# Side-chain changes in a minibinder against a DUF4840 protein

The target was a DUF4840 domain-containing protein from an unclassified Siphonobacter.

Target sequence: MKTLPLYKTLFTLLTLVGLFFTSCKKDDGFYINPGDTKVVVGEYSGSVSVQGKSPQATSITINDTTMILKDVPMFEIIASVIKDTNKAQDAVNKIGKQNLEIEYTSILDENKNIEFINSPKNITFDMQEDGKTKKVVVSYKTKDLPVYNTKTKNLNFDMETSQITVDGQVMNSASIKFTYTNLIKK

Starting binder sequence: MELELDDGEKYRVYVKLRDGGEPQVHEFRLDADQIEQLFELLMKRRDKVDEVVVEFEGRELVRLEFEQ

A model of the two together, with the target as the first chain:
């Protein structure tokens, strides 16, 4: 049961604090800088591995606000809710390509790398199982923040499902892990 | 609760470092998960970060003072 979000939102202190806009001195240490978002913008090609299986080619697009993961592997997700492998494969073939949008804000860290504070959107689709249409919603999270290496222009991260619902019913399945590697900015 | 809002809210974040300099001031569009991630990121660096203040629409929402 997730009751803790209310405490985080209740840390609100309604105090009018004087806002100031300052040009902070450049600092050699850690600092937060959303202005570095432009450096990560672009097209990337690399690999994704699902549950440690053989990697497959993938691409992503990063714009000013969103990482778009193209053609996210869906078989292991659907197979987690459809036990029959042939039926699961048929369902995957019918739903078509699914993209995942991850809203983000970038942070320049002390190593001059960029970390992504992020909020993945859900993937929602209709799937056919035994002649019935079922609505599936897949929620995701990143375990650690994605990190872009500004020297090598290489992005790596892990992602996993956090919840799968079928017709609103939460499925009791283990999270499915995705490892994105060697995403190179074109 | 359904997801009626996909857009993150715009927050102003003040990060005070222990070196005594002026706070870093940034604007972020964050939702609740991203705010949590920001706090975890700053907590991992509590040896350098003294305090963080988050404002929404000119009102202070959160003030965290980090212990070393």
């Amino acid at each position: 049961m997730k009751t803790l979000p209310l405490y985080k939102t209740l840390f609100t202190l309604l105090t009018l604090v004087g806002l100031f806009f300052t040009s902070c001195k450049k600092d050699d240490g850690f600092y937060i800088n959303p202005g570095d978002t432009k450096v990560v913008v672009g097209e990337y090609s690399g690999s994704v591995s699902v549950q440690g299986k053989s990697p497959q080619a993938t691409s992503i697009t990063i714009n000013d606000t969103t990482m778009i993961l193209k053609d996210v592997p869906m078989f292991e997700i659907i197979a987690s809710v459809i036990k029959d492998t042939n039926k699961a494969q048929d369902a995957v073939n019918k739903i078509g390509k699914q993209n995942l949008e991850i809203e983000y804000t970038s942070i320049l860290d002390e190593n001059k790398n960029i970390e992504f504070i992020n909020s993945p959107k859900n993937i929602t689709f209709d799937m056919q199982e035994d002649g019935k249409t079922k609505k599936v919603v897949v929620s995701y999270k990143t375990k650690d923040l994605p990190v872009y290496n500004t020297k090598t222009k290489n992005l790596n991260f892990d992602m996993e499902t956090s919840q799968i619902t079928v017709d609103g019913q939460v499925m009791n399945s283990a999270s499915i892990k995705f490892t994105y590697t060697n995403l190179i900015k074109k | 609760m359904e997801l009626e809002l996909d857009d993150g809210e715009k927050y102003r974040v003040y990060v005070k470092l222990r070196d005594g300099g002026e706070p870093q001031v940034h604007e972020f569009r964050l939702d609740a998960d991203q705010i949590e991630q920001l706090f975890e990121l700053l907590m991992k660096r509590r040896d350098k970060v003294d305090e963080v203040v988050v404002e929404f629409e000119g009102r202070e929402l959160v003030r965290l003072e980090f212990e070393q």

All structures and binding outcomes described here were computed, and none was measured.

## Step 1: L41I

Variant L41I was predicted to be a weaker binder than its parent, the starting design. In the binder's first helix, L41 had packed against target F30, I107, E115 and L145. Isoleucine traded E115 for I117, the pose shifted, and binder Q24 lost contact with target Y31. Branching nearer the backbone may have spoiled the fit.

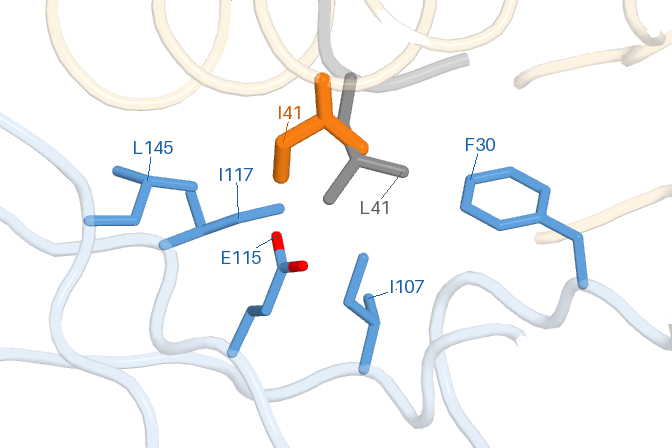
L41I beside target F30, I107, E115, I117 and L145, with the old side chain gray, the new one orange and target residues blue. Each close-up shows one of several predicted models, with close polar atoms joined by dashes; the text goes by what most predictions agree on, which may be fewer bonds.

## Step 2: V15A+D31M

V15A+D31M severely hurt predicted binding. In the parent, V15 in the first strand rested on target I32, and loop residue D31 hydrogen-bonded to target S119. The variant could not be placed reliably. Reduced nonpolar packing, a missing polar partner for the serine, or both could have been responsible.

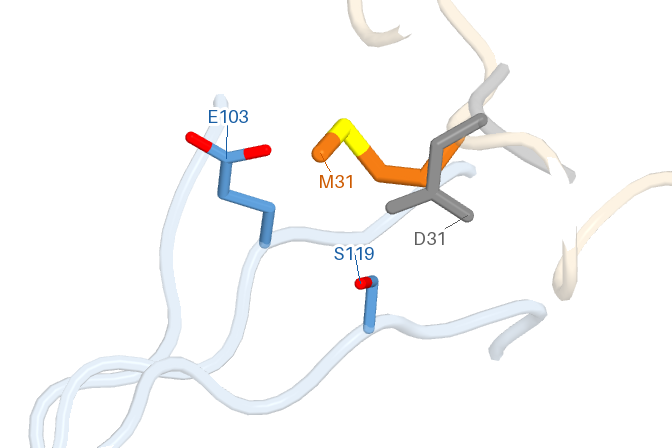
D31M laid onto the parent's pose, near target E103 and S119.

## Step 3: G8V+L17K

The G8V+L17K variant's modelled binding paralleled the parent's. Neither glycine nor valine at loop position 8 held a steady contact. Strand residue L17 had only grazed target D27 and F30, whereas lysine formed a salt bridge with target D28 in a shifted pose. Despite that charge pair there was no net gain, and the parent was retained.

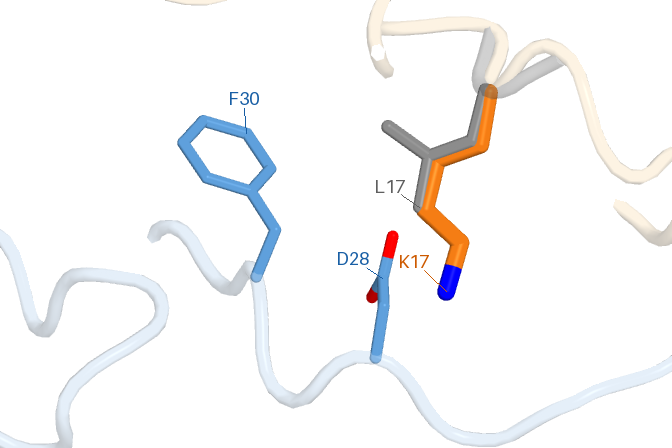
L17K near target D28 and F30, with the parent laid onto the new pose.

## Step 4: Q24E+D33E

Q24E+D33E behaved as a compromised binder in the predictions, and its placement was uncertain. Q24, in the binder's second strand, had hydrogen-bonded to the backbone of target F30 and I32 and packed against Y31. Helix residue D33 had no stable contact. Glutamate lacks glutamine's side-chain hydrogen-bond donor, a plausible cost at position 24, although that change was not tested alone.

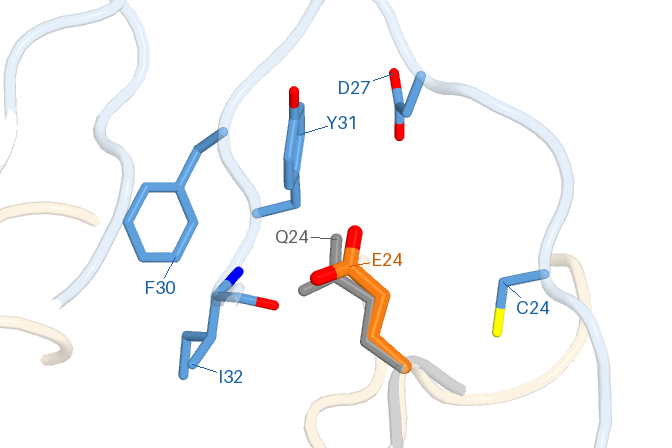
Q24E laid onto the parent's pose, near target C24, D27, F30, Y31 and I32.

## Step 5: L42A

L42A greatly reduced predicted binding. The leucine had extended from the first helix to touch target F30, and with alanine no dependable pose emerged. A methyl group was probably too small to maintain the hydrophobic surface facing this target loop.

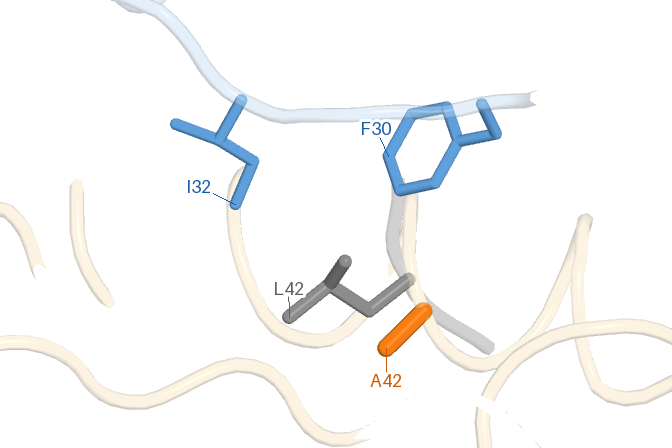
L42A laid onto the parent's pose, near target F30 and I32.

## Step 6: F28A

The F28A variant was computed to underperform the parent by a wide margin. From the second strand, the phenylalanine ring had covered target I32 and T105, linking a loop to a strand. The alanine variant had no trustworthy pose, suggesting that this space needed a large nonpolar side chain.

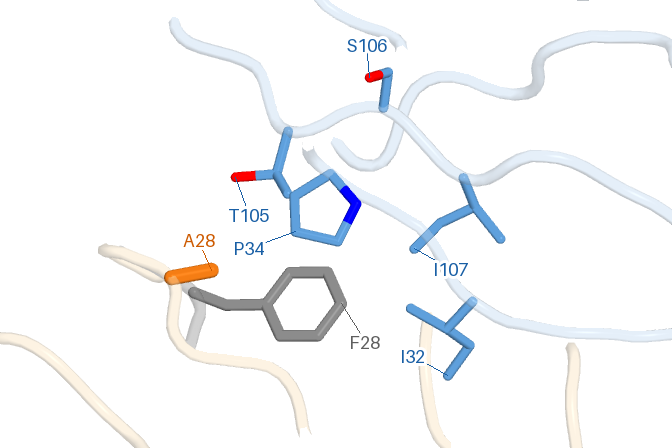
F28A laid onto the parent's pose, near target I32, P34, T105, S106 and I107.

## Step 7: Q34M

Q34M was predicted to bind about as well as the parent. Glutamine in the first helix had packed on target I117, N118 and S119. Flexible, nonpolar methionine kept those contacts and reached target E103 and Y104 as the pose shifted. The wider footprint was not enough, and the change was set aside.

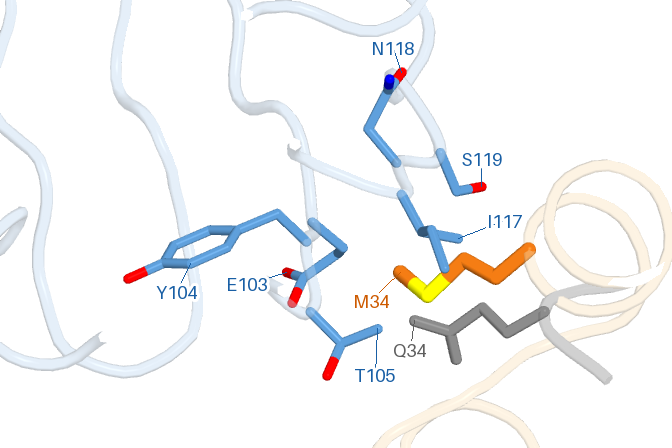
Q34M among target E103, Y104, T105, I117, N118 and S119.

## Step 8: E27K+E55R

E27K+E55R did heavy damage to predicted binding and left the pose unresolved. Neither glutamate, in the binder's second and third strands respectively, had touched the target consistently, so the contacts did not explain the loss. Two charge reversals might have disturbed the binder's own sheet.

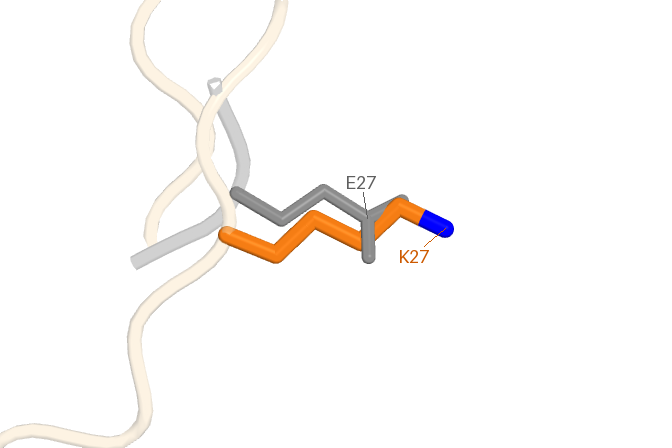
E27K, with no target residue close enough to be drawn.

## Step 9: L17D+E55Q

The modelled binding of L17D+E55Q fell far below the parent's, with no reliable pose. Binder L17 had lain at the fringe of target D27 and F30, while binder E55 had no lasting contact. Aspartate may have been repelled by the acidic loop where lysine had found a partner. However, both variants that replaced E55 fared badly, so the cause remained ambiguous.

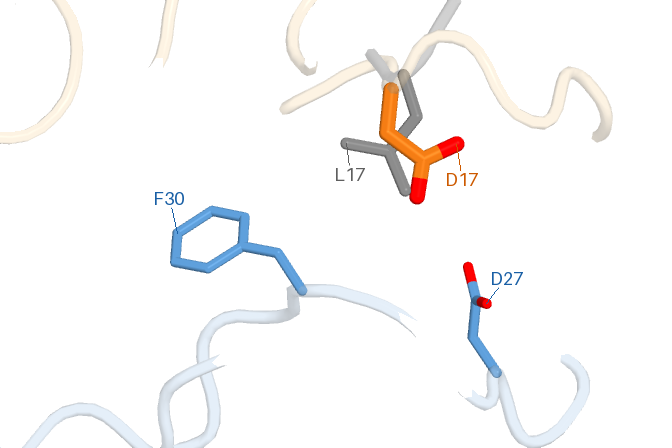
L17D laid onto the parent's pose, near target D27 and F30.

## Step 10: P23T

P23T behaved as a severely compromised binder in the model and could not be positioned with confidence. The loop proline had made no steady target contact, so no lost interaction accounted for this. Its rigid ring may have helped orient the neighboring binder residue Q24.

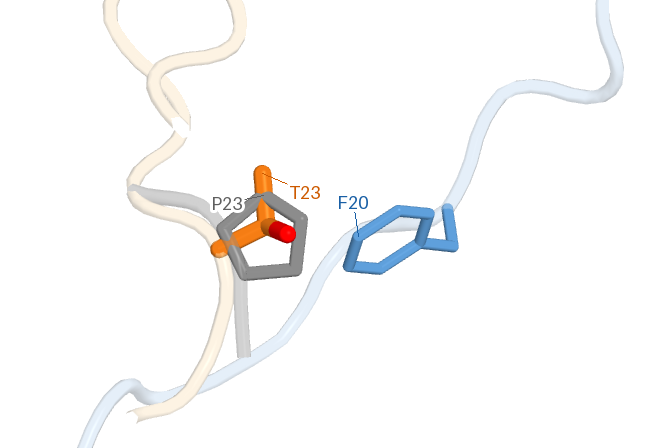
P23T laid onto the parent's pose, near target F20.

## Step 11: D31N+Q34M

D31N+Q34M helped predicted binding and became the new parent. Binder N31 kept aspartate's hydrogen bond to target S119 and added one to E103, while binder M34 again extended to target E103 and Y104. In the shifted pose, binder H26 and F28 gained target N33, and binder L41 left target F30.

Because Q34M alone had been neutral, the gain pointed to D31N, at least alongside methionine. Asparagine could donate a hydrogen bond to a glutamate that aspartate would tend to repel.

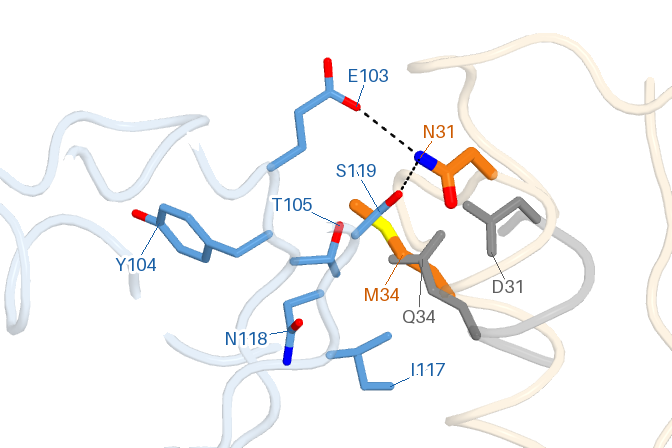
D31N and Q34M among target E103, Y104, T105, I117, N118 and S119.

## Step 12: L41E+R45I

The L41E+R45I variant greatly underperformed its parent in the predictions, yielding no credible pose. Along the first helix, L41 had packed on target I32 and L145, while R45 touched target F30 and formed salt bridges with E110 and E115. The pair put an acid against nonpolar residues and removed a positive charge beside two glutamates. Either could have been costly.

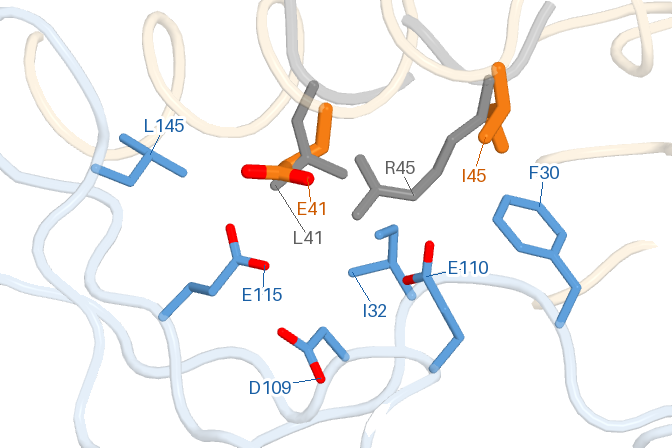
L41E and R45I laid onto the parent's pose, near target F30, I32, D109, E110, E115 and L145.

## Step 13: G8V

G8V was computed to be an improved binder and was carried forward. Where glycine had made no steady contact, valine packed against target E103. The pose shifted, and binder R29 gained a salt bridge to that glutamate, while binder Q24 lost target Y31.

G8V had brought no gain in step 3. Its benefit may therefore have depended on N31 and M34, or been masked earlier by L17K.

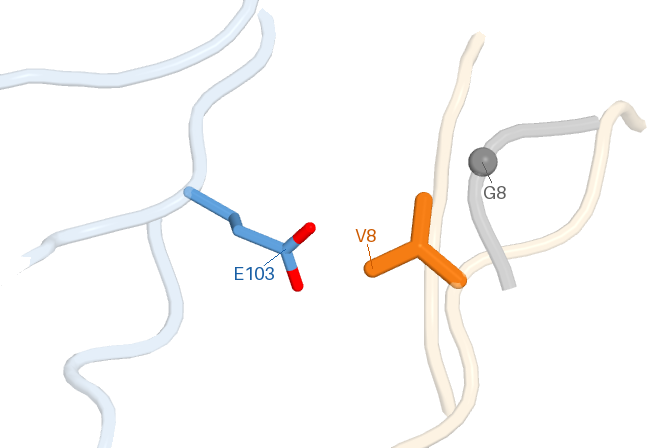
G8V beside target E103.

## Step 14: D33E+K48L

D33E+K48L improved predicted binding, and both changes entered the parent. Binder D33 had lacked a steady partner, but the longer glutamate reached target S119, packing against it and forming a hydrogen bond. In a binder loop, L48 exchanged lysine's hydrogen bond to the target D28 backbone for nonpolar contact with F30.

As the pose adjusted, binder R29 bonded to the target Y104 backbone and binder R45 lost its salt bridge to target E115. Neither change could be credited alone, though the result showed that E33, also present in step 4, could be accommodated.

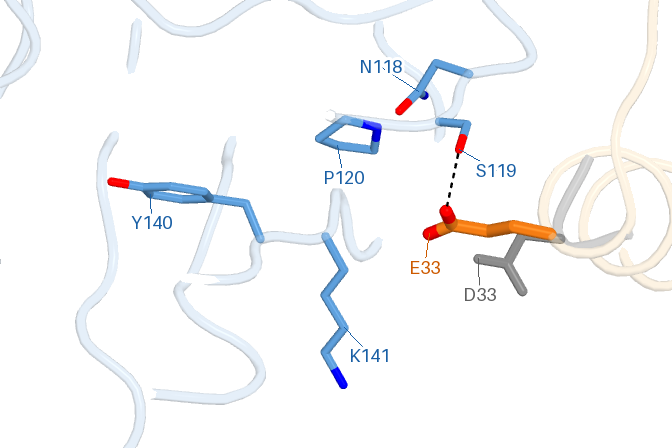
D33E near target N118, S119, P120, Y140 and K141.

## Step 15: V15R+L42F

Modelled binding of V15R+L42F was far poorer than the parent's. Both binder positions touched target I32 before and after, but the pose moved and binder R29 lost its bond to the target Y104 backbone. The contacts explained little of so large a drop. Two bulkier side chains, one charged, may have crowded the isoleucine.

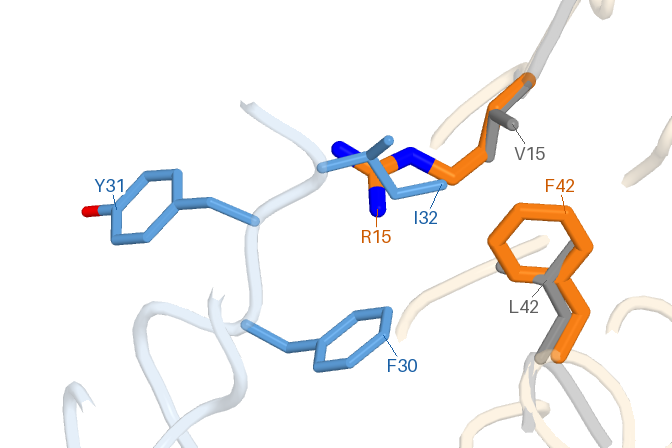
V15R and L42F near target F30, Y31 and I32, with the parent laid onto the new pose.

## Step 16: M34W+L38I

M34W+L38I was predicted to be a much weaker binder, without a well-defined pose. Binder M34 had fitted against target Y104, T105 and I117 through S119, while L38, one helical turn away, touched target I32 and I117. A rigid indole might not have fitted where slender glutamine and methionine had, and isoleucine's branching could also have interfered.

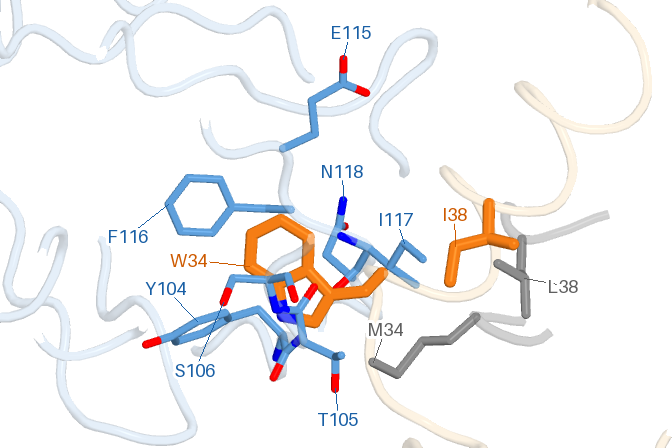
M34W and L38I laid onto the parent's pose, near target Y104, T105, S106, E115, F116, I117 and N118.

## Step 17: F28M+R45Y

F28M+R45Y hurt computed binding. Binder F28 had spanned target I32, P34, T105 and I107, but methionine kept only I107. Binder Y45 still touched target F30 and E110 but could not reproduce arginine's salt bridge. Both the reduced packing and the lost charge were plausible causes.

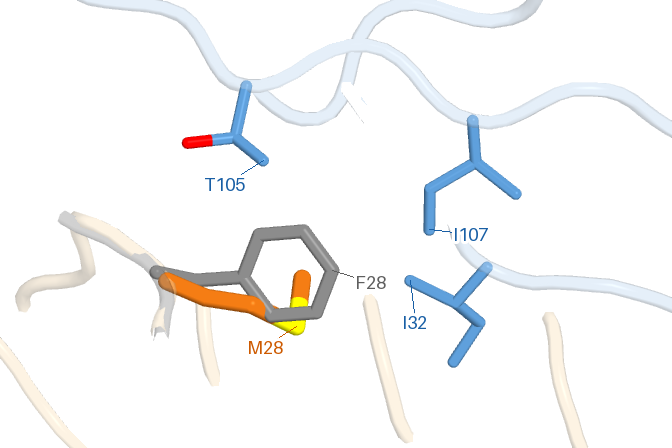
F28M near target I32, T105 and I107, with the parent laid onto the new pose.

## Step 18: R29S+L42Y

The R29S+L42Y variant fell far short of the parent in predicted binding and adopted a different pose. From the second strand, R29 had packed on target T65, paired with E103, bonded to the Y104 backbone and used its own backbone to bond to T105. Serine instead bonded to target E110, while binder position 42 moved from target I32 to E115, I117 and L145. Losing arginine's reach, adding tyrosine's bulk, or both may have displaced the binder.

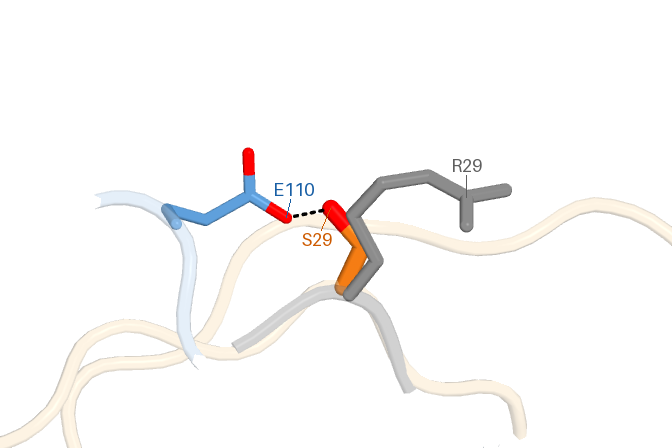
R29S near target E110, with the parent laid onto the new pose.

## The final design

The best design came from step 14 and carried G8V+D31N+D33E+Q34M+K48L. It was predicted to bind far better than the starting design, with a confidently modelled interface.

Final binder sequence: MELELDDVEKYRVYVKLRDGGEPQVHEFRLNAEMIEQLFELLMKRRDLVDEVVVEFEGRELVRLEFEQ

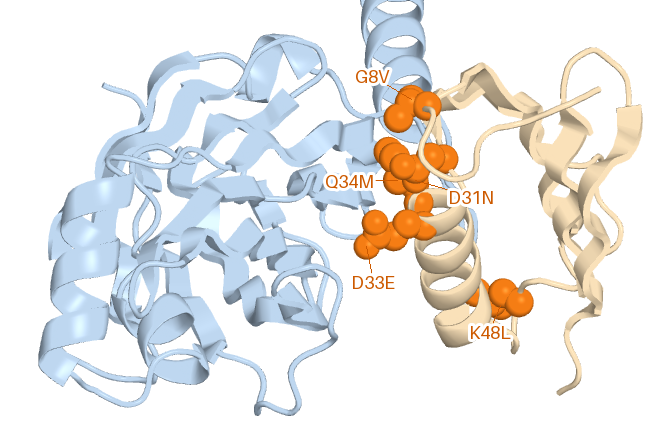
The final complex, with the target pale blue, the binder pale orange and side chains that differ from the start shown as orange spheres.

## What the predictions favored

Around target F30 and I32, the predictions favored medium-sized aliphatic side chains: binder V15, L38, L42, L48 and V49. Binder Q24 and H26 supplied hydrogen bonds to that loop's backbone, and the aromatic F28 bridged it to target T105 and I107. Shrinking F28 or L42 to alanine was very costly, as were pairs of changes that enlarged position 42.

Along the target strands, the favored design placed flexible M34 and polar Q37 against I117 and N118. Target S119 had hydrogen-bond partners in binder N31 and E33. Near target E103, the predictions preferred a neutral amide at binder position 31, together with V8 and the positively charged R29. Binder R45 supplied a second positive charge for target E110.

The predictions also argued against isoleucine at binder position 41 and against replacing P23. Variants with new acids at binder positions 17, 24 or 41, or without E27 or E55, fared poorly too, although those changes were only tested in pairs.